# Residue replacements in a nanobody against a Streptomyces phosphatase

The target was a magnesium- or manganese-dependent protein phosphatase from Streptomyces.

Target sequence: MGGDLFAAARTTASTRLIIGDVRGKGLPAYSHAALILGAFRAAAHRQATLPRLARHLDGAIRWDTSQWHTTTNNTNPNTSTGTGVDTETDTGTGTDAGAGVGAGAEETFATVSLLDIPDHRHELSTISCGHPPPLLLRNGHAHPLTPHHTALPIGLGTLAGPPNYPIETFPFHPGDLLLLYTDGVTEARNPHGTFYPLTERAPAWTHHTPHHLLQQLRQDLLTHTNGRLTDDAAAVAIRRLPPHPHTPDHPHAGDGAT

Starting nanobody, numbered sequentially along the chain: QVQLQESGGGLVQAGGSLRLSCAASGRTSDIVLIGWFRKAPGKEREFVAAILLPNDITYYADSVKGRFAFSRDNAKNTVYLQMNSLKPEDTAVYYCVAVSLELDPLGRNRLIEYWGQGTQVTVSS

This is the structural model for those sequences.
């Protein structure tokens, strides 16, 4: 199950992040995760705001699904009148038409969180699209950054009319530690079927480096699951550092259990 | 197939409350979202609220936020929409919808919508 997705991209003065999970069965979920990540990497540095980036991602996954319902690749056909044939004349030619390429396209959606972390302001901004809220670890406490408004998952943005992606901004001070995670972390079960209690465990790690936090989380998940941790669990830890010329803030991506 | 049965509509005075139910039967294990839409005469169908499964993340139209609330009884495959502080403009036929994520015969994921028959809500002034 490889529907998990994560990427980071730089803007001029911030770092933008996506973490999420593609809802779907089988191998097609991997390809949609790759599509979303490709769209993110192509657009994250260019879109002026997180809401515009979210709308772009929503459109990209829906647009890709539509193209799987349409015609052949090579769409410059000489199938109309024969000259100047960039035309879209589709009368009776059939080969340009949406005679289904395959029997319909994949129809999926993704729960994601989008983040923007400015270099020089002690804050972060988020858009939640049905993904678990990040945890802010500060002074022995874990604070879920729960949004007042959750947007629809990517791919379902128009379900409620025009897409709406409200942004939330939270303090993010030097020394704060931010934990991003996928459902695979909180849905990890022990042998008795009990879910992993991330919010109860994470306060112990507020003073860890991102690397040590992820190591501890991985060890904890392995213990909790009696060694049966799936590949679905992913986490990323980010610490806001004091200004220091040679130690820039870079997110640490966890693989699987971390 | 999924079949949906709505209930709980009726006539109520402004400021009153109603509780809509949507019971799902059939192949319910693939349902990823259950929602409510409404249709008033002369208006287009309007989104009201939805719940994303299995994590029960709820979404509300701006016109109903703070007044309507979802709950779910997983054991009965039933969602409820509690509607408080009702206004005459809430008058409509309310439709339950379930979105199912299913594999077609070619192994492709599909989002399939199943709709109920609707239940009338009338709010008198």
């Amino acid at each position: 199950m490889g529907g998990d997705l994560f990427a980071a991209a730089r803007t001029t003065a911030s770092t933008r992040l996506i973490i999420g999970d593609v809802r779907g069965k089988g191998l097609p979920a991997y390809s949609h995760a790759a599509l979303i990540l490709g769209a993110f990497r192509a657009a994250a540095h260019r879109q002026a705001t997180l809401p515009r980036l979210a709308r772009h991602l929503d459109g990209a996954i829906r647009w890709d699904t539509s193209q799987w319902h349409t015609t052949t690749n090579n769409t410059n056909p000489n199938t109309s009148t024969g000259t100047g044939v960039d035309t879209e004349t589709d009368t009776g030619t059939g080969t340009d038409a949406g005679a289904g390429v395959g029997a319909g396209a994949e129809e999926t959606f993704a729960t994601v969180s989008l983040l923007d972390i400015p270099d020089h302001r002690h804050e972060l901004s988020t858009i939640s699209c049905g993904h678990p809220p990040p945890l802010l670890l500060r002074n022995g406490h874990a604070h879920p950054l729960t949004p007042h408004h959750t947007a629809l998952p990517i791919g379902l943005g128009t379900l409620a009319g025009p897409p709406n992606y409200p942004i939330e901004t939270f303090p993010f001070h030097p020394g704060d530690l931010l934990l991003l995670y996928t459902d695979g972390v909180t849905e990890a079960r022990n042998p008795h079927g009990t879910f992993y209690p991330l919010t109860e465990r994470a306060p112990a790690w507020t003073h860890h480096t991102p690397h040590h936090l992820l190591q501890q989380l991985r060890q904890d998940l392995l213990t909790h699951t009696n060694g049966r941790l799936t590949d679905d669990a992913a986490a990323v830890a980010i610490r806001r550092l004091p200004p220091h010329p040679h130690t820039p803030d870079h997110p640490h991506a966890g693989d699987g259990a971390t | 197939q999924v079949q949906l049965q709505e209930s709980g509509g009726g006539l109520v005075q402004a400021g009153g409350s109603l509780r809509l139910s949507c019971a799902a039967s059939g192949r319910t294990s693939d349902i990823v979202l259950i929602g409510w839409f409404r249709k008033a005469p002369g208006k287009e169908r309007e989104f009201v609220a939805a719940i994303l499964l299995p994590n029960d993340i709820t979404y509300y139209a701006d016109s109903v936020k703070g007044r309507f609330a979802f709950s779910r009884d997983n054991a009965k495959n039933t969602v409820y929409l509690q509607m408080n502080s009702l206004k005459p403009e809430d008058t409509a036929v309310y439709y339950c919808v379930a979105v199912s994520l299913e594999l077609d015969p070619l192994g492709r994921n599909r989002l399939i919508e199943y709709w109920g028959q609707g239940t009338q809500v009338t709010v008198s002034s």

Nothing was measured, and all structures and effects on binding were computed predictions.

Candidate 1. The starting nanobody, as the first template, received L53N and L103V. The backbone of L53 had hydrogen-bonded to target R23, and L103 had rested against target K25. The prediction was reduced binding. N53 kept the backbone bond, but V103 made no steady contact and binder D30 lost its salt bridge to target K25. Valine may have been too short, although neither replacement was tested alone.

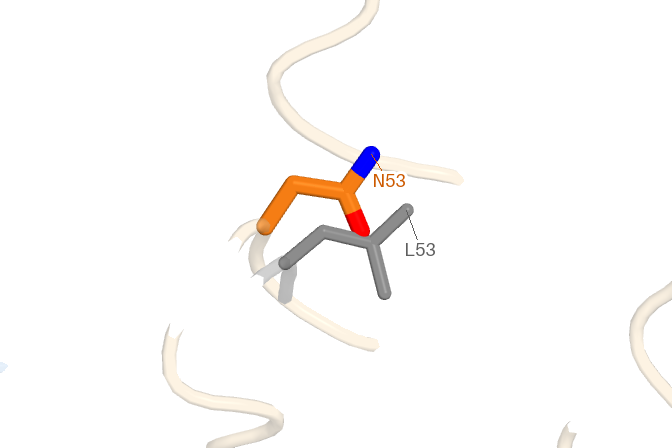
L53N, with the old side chain gray and the new orange; target residues, blue in other close-ups, are too distant to appear. Throughout, dashed lines are the polar contacts of just the one model drawn; a bond that most other predictions lack is treated as absent in the text.

Candidate 2. L103R was paired with N109P. L103 had touched target K25, while N109 had hydrogen-bonded to target K25, E106 and E107. With this pair, the binder's affinity was expected to fall steeply. The complex could not be modelled reliably. Proline lacks both a backbone NH and asparagine's amide, so lost hydrogen bonds were a plausible cause.

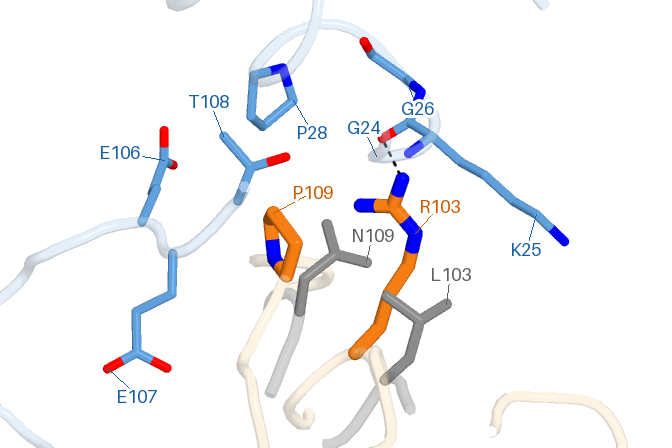
N109P and L103R near target K25, E106 and E107.

Candidate 3. L111Y replaced a CDR3 leucine that lay against target E107 and F109. Placed in the template, it shifted predicted binding very unfavorably. The binder moved, and Y111 kept the backbone bond to target E107 but exchanged target F109 for L156. The site probably accommodated a hydroxyl-bearing ring poorly.

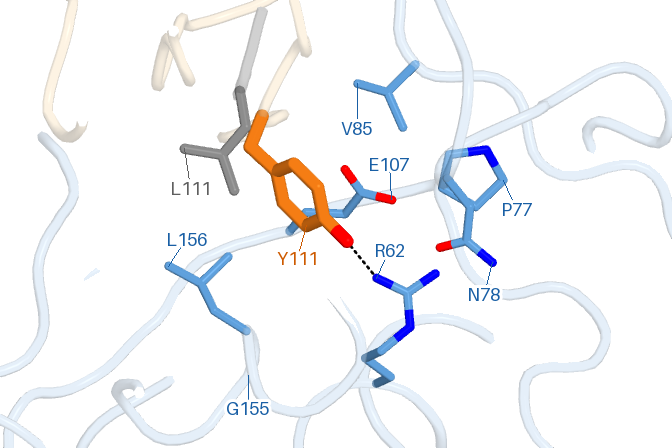
L111Y with target E107, G155 and L156.

Candidate 4. Y59I replaced a CDR2 tyrosine that contacted target T150, A151 and L152 and hydrogen-bonded to the A151 backbone. The model returned improved binding, and this candidate became the template. I59 kept the packing without the bond, and in the adjusted pose binder F47 reached target L152 and binder D62 bonded to target H149. A smaller nonpolar side chain may have let the binder settle better against this loop.

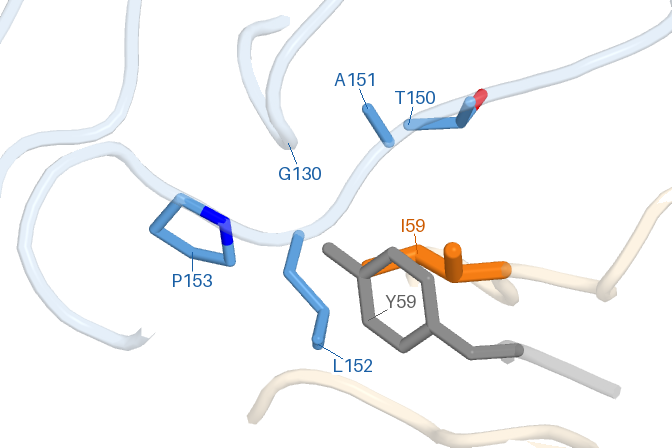
Y59I with target T150, A151 and L152.

Candidate 5. I59R and N109E introduced charges where I59 had met target T150 to L152 and N109 had bonded to target K25, E106 and E107. The predicted result was greatly reduced binding. No dependable pose emerged. Arginine may have suited the largely nonpolar patch badly, or glutamate may have been repelled by the target's acidic loop.

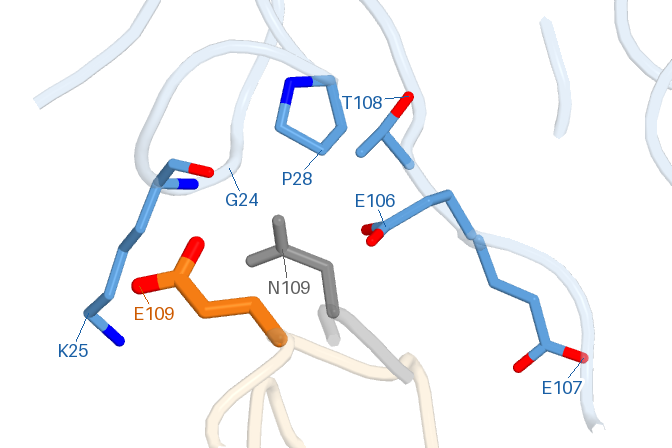
N109E, laid onto the earlier design's pose, with target K25, E106 and E107.

Candidate 6. L52S shortened a CDR2 residue that sat against target G130 and P153. A binder carrying it was predicted to lose much of its affinity. S52 only grazed target T111 and G130, and binder L53 lost its bond to target R23. Leucine's nonpolar bulk apparently filled a space that serine could not.

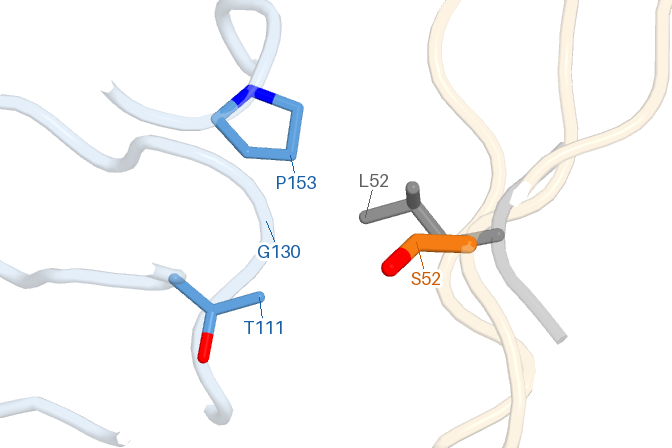
L52S with target T111, G130 and P153.

Candidate 7. L53Y and N109F put aromatic rings in place of L53, backbone-bonded to target R23, and N109, bonded to target K25, E106 and E107. In the template, they moved computed binding sharply for the worse. Y53 hardly reached target R23, and F109 retained only the backbone bond to target E107. Losing the asparagine's polar network probably mattered, though L53Y may have contributed.

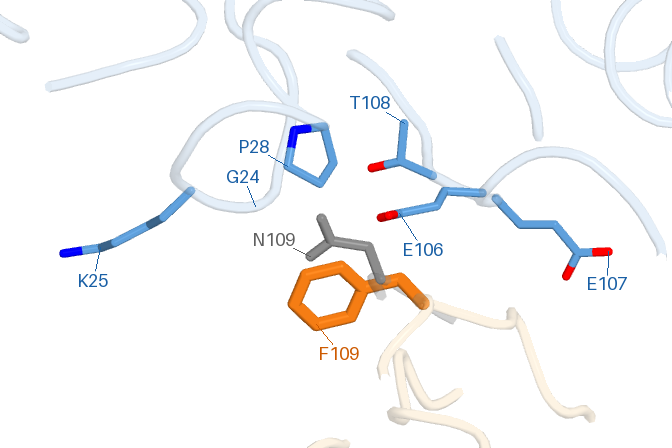
N109F with target K25, E106 and E107.

Candidate 8. L101G removed a side chain that leaned on target R23, and N109P replaced the asparagine bonded to target K25, E106 and E107. The model reported severely impaired binding. The pose was too uncertain for contacts to be read. N109P, shared with candidate 2, was a suspect, but glycine could also have loosened CDR3.

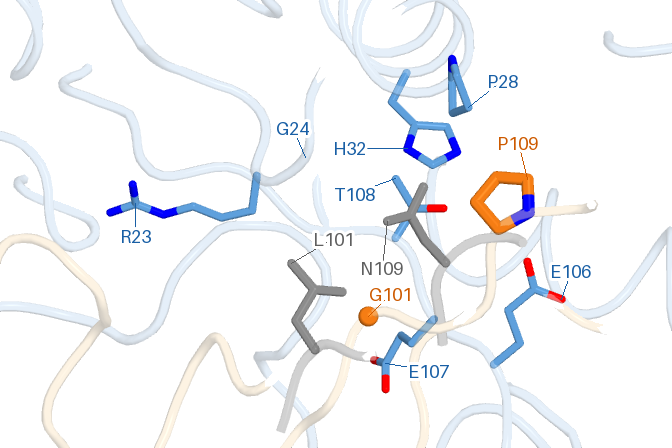
N109P and L101G with target R23, G24, E106 and E107.

Candidate 9. P54I replaced a CDR2 proline that only brushed target R23 and E187. The prediction was enhanced binding, and the replacement joined the template. I54 packed against target R23 in a shifted pose, and binder N55 bonded to the backbone of target G130, while binder L53 and R108 lost hydrogen bonds. Added packing or a less constrained backbone could have explained the gain.

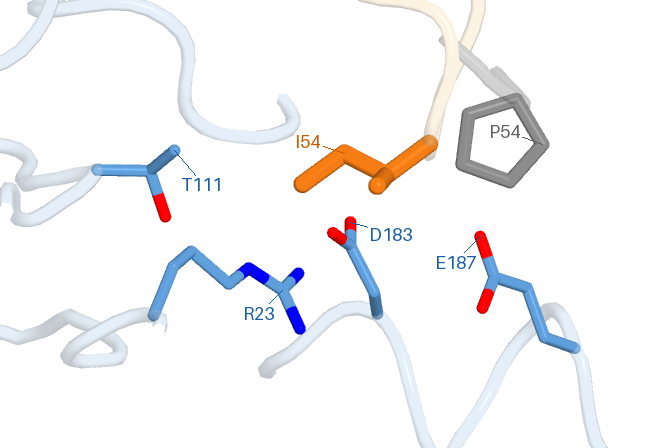
P54I with target R23, T111, D183 and E187.

Candidate 10. I57F was combined with R108G. I57 had contacted target G130, H131, P132 and T150, and R108 had lain along target G104 and E106. With both replacements, affinity was expected to fall. F57 kept only target G130 and T150, G108 made scant contact, and binder N55 lost a bond to target D183. Either a poorly fitting ring or the missing arginine could have been responsible.

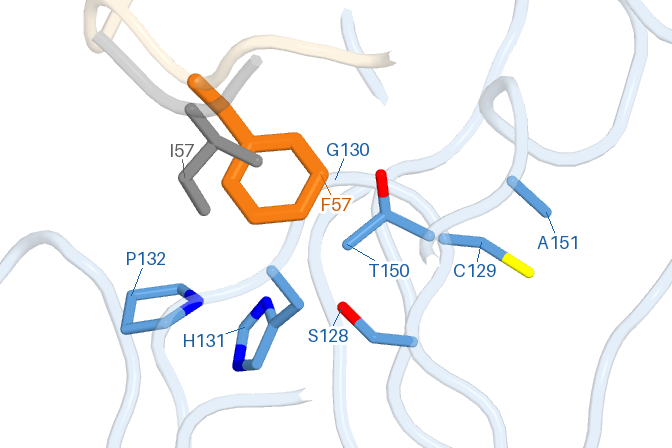
I57F with target G130, H131, P132 and T150.

Candidate 11. L111E placed an acid where leucine had touched target E107, T108 and F109. Introduced into the template, it caused a large unfavorable shift in predicted binding. E111 retained contact with target E107 alone. The likely costs were lost nonpolar packing and like charges brought together.

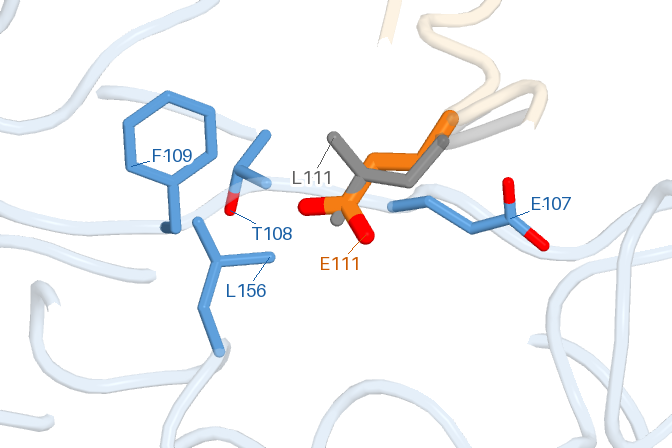
L111E with target E107, T108, F109 and L156.

Candidate 12. L111F exchanged the same leucine, beside target E107, T108 and F109, for an aromatic residue. The model gave essentially unaltered binding, so the template kept leucine. F111 preserved those contacts and added target L156, while binder L101 lost target R23. A ring could evidently fit, suggesting that tyrosine's hydroxyl had been the difficulty in candidate 3, albeit in an earlier template.

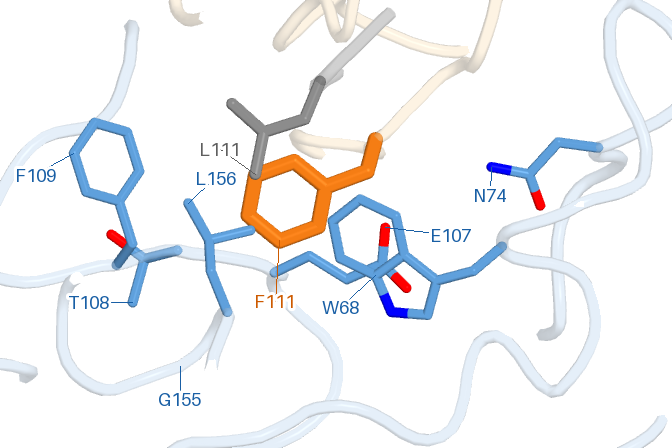
L111F with target E107, T108, F109 and L156.

Candidate 13. R108K and E113P both altered CDR3, where R108 had contacted target G104 and E106 and E113 had scarcely reached target L159. The predicted effect was enhanced binding, and both entered the template. K108 stayed against target E106 and bonded to the target G104 backbone, while P113 packed against target W68. The pose shifted, and binder framework residue R45 hydrogen-bonded to target W68 and H69. This newly engaged surface probably helped, but the credit could not be divided between the replacements.

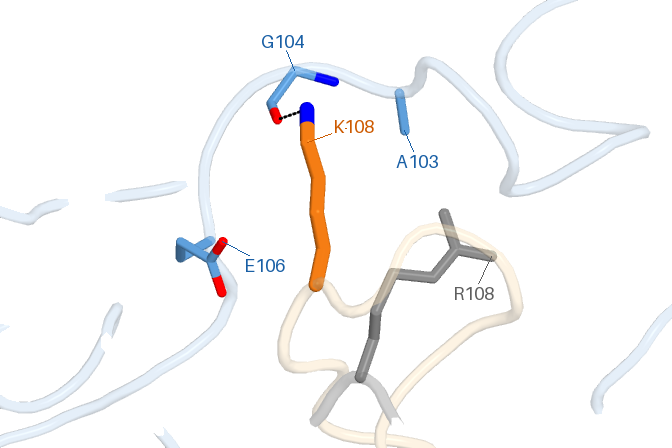
R108K, with the old binder laid onto the new pose, near target A103, G104 and E106.

Candidate 14. L111R accompanied Y114W. L111 had nestled among target W63, E107, T108 and F109, whereas Y114 had no consistent contact. For a binder bearing both, computed affinity dropped steeply. R111 bonded to target E107 and reached L156 but left W63, T108 and F109, and binder W114 remained unengaged. The binder moved, and its R45 lost the bonds to target W68 and H69. Charge in a nonpolar site seemed the likelier cause, though it was not isolated.

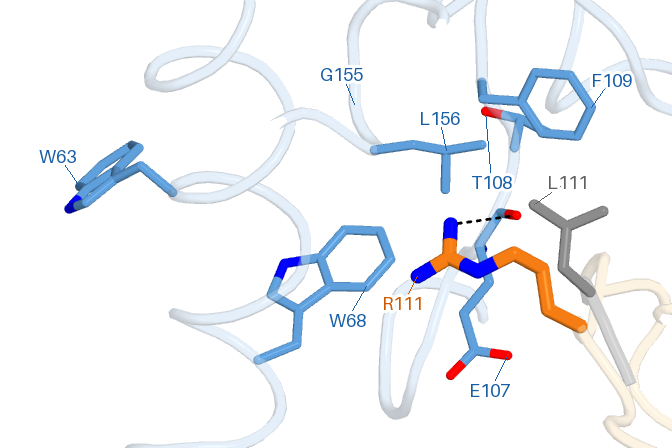
L111R with target W63, E107, F109 and L156.

Candidate 15. N109P was made alone, at the asparagine that bonded to target K25, E106 and E107 and touched target G24 and T108. In the template, it shifted modelled binding strongly for the worse. P109 contacted target P28 and E106, but of the former hydrogen bonds only the backbone link to target E107 survived. Binder R45 also lost bonds. Proline was thus sufficient for a large predicted loss, probably because it dismantled the polar network.

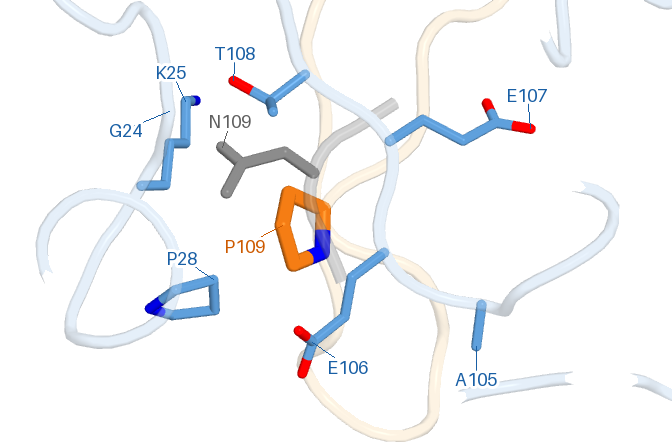
N109P with target K25, P28, E106 and E107.

Candidate 16. I57L and G107D changed an isoleucine lying against target G130, H131 and T150 and a glycine that skimmed target P28. The model indicated greatly impaired binding. L57 held only target G130, D107 lightly touched target E106, and the shifted binder lost its R45 bonds to target W68 and H69. Isoleucine's branching may have mattered, or aspartate may have disturbed CDR3 beside an acidic patch.

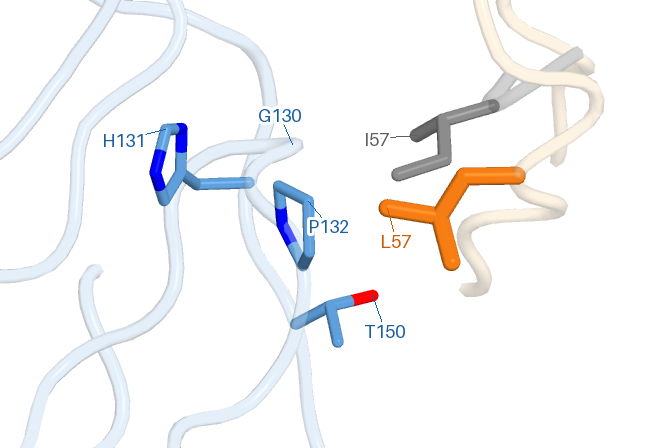
I57L with target G130, H131, P132 and T150.

Candidate 17. V32L and L111S replaced residues that both contacted target F109, with L111 also touching target W63, E107 and T108. With these in the binder, affinity was predicted to fall sharply. L32 added target R23, while S111 still engaged target E107 to F109 but lost W63. The pose changed, and binder R45 released target W68 and H69. Serine was probably too small and polar, though a cost from V32L could not be excluded.

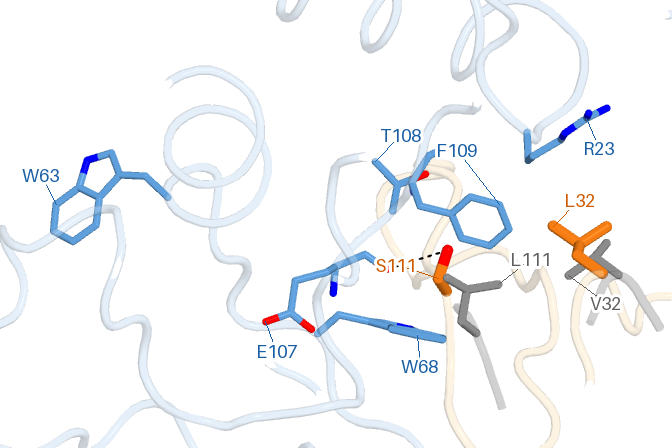
L111S and V32L with target R23, W63, E107 and F109.

The best design was candidate 13, which carried Y59I, P54I, R108K and E113P. It was predicted to bind far better than the starting nanobody, and its interface was modelled with confidence.

Final sequence: QVQLQESGGGLVQAGGSLRLSCAASGRTSDIVLIGWFRKAPGKEREFVAAILLINDITIYADSVKGRFAFSRDNAKNTVYLQMNSLKPEDTAVYYCVAVSLELDPLGKNRLIPYWGQGTQVTVSS

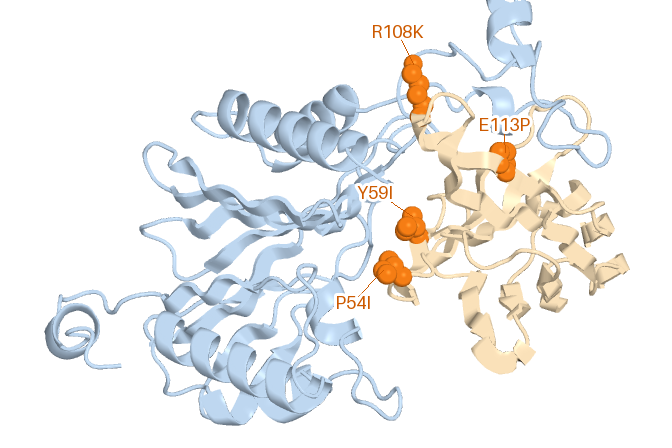
The final complex, with the target pale blue, the binder pale orange and the side chains that differ from the start as orange spheres.

For this target, the predictions favored a CDR3 with asparagine at 109, hydrogen-bonded to target K25, E106 and E107, and a sizeable nonpolar residue, leucine or phenylalanine, at 111 against target F109. Binder K108 and P113 were favored as a pair, in a pose that brought binder R45 to target W68 and H69. In CDR2 they favored aliphatic side chains: L52 against target G130 and P153, I59 against target T150 and L152, and I54, which in the final design lay against target D183 and E187. Binder I57 seemed worth keeping, although it was changed only alongside other residues.

The predictions argued against serine at binder position 52, proline at 109, and tyrosine or glutamate at 111. On the less direct evidence of paired replacements, they also disfavored glutamate or phenylalanine at 109 and arginine or serine at 111.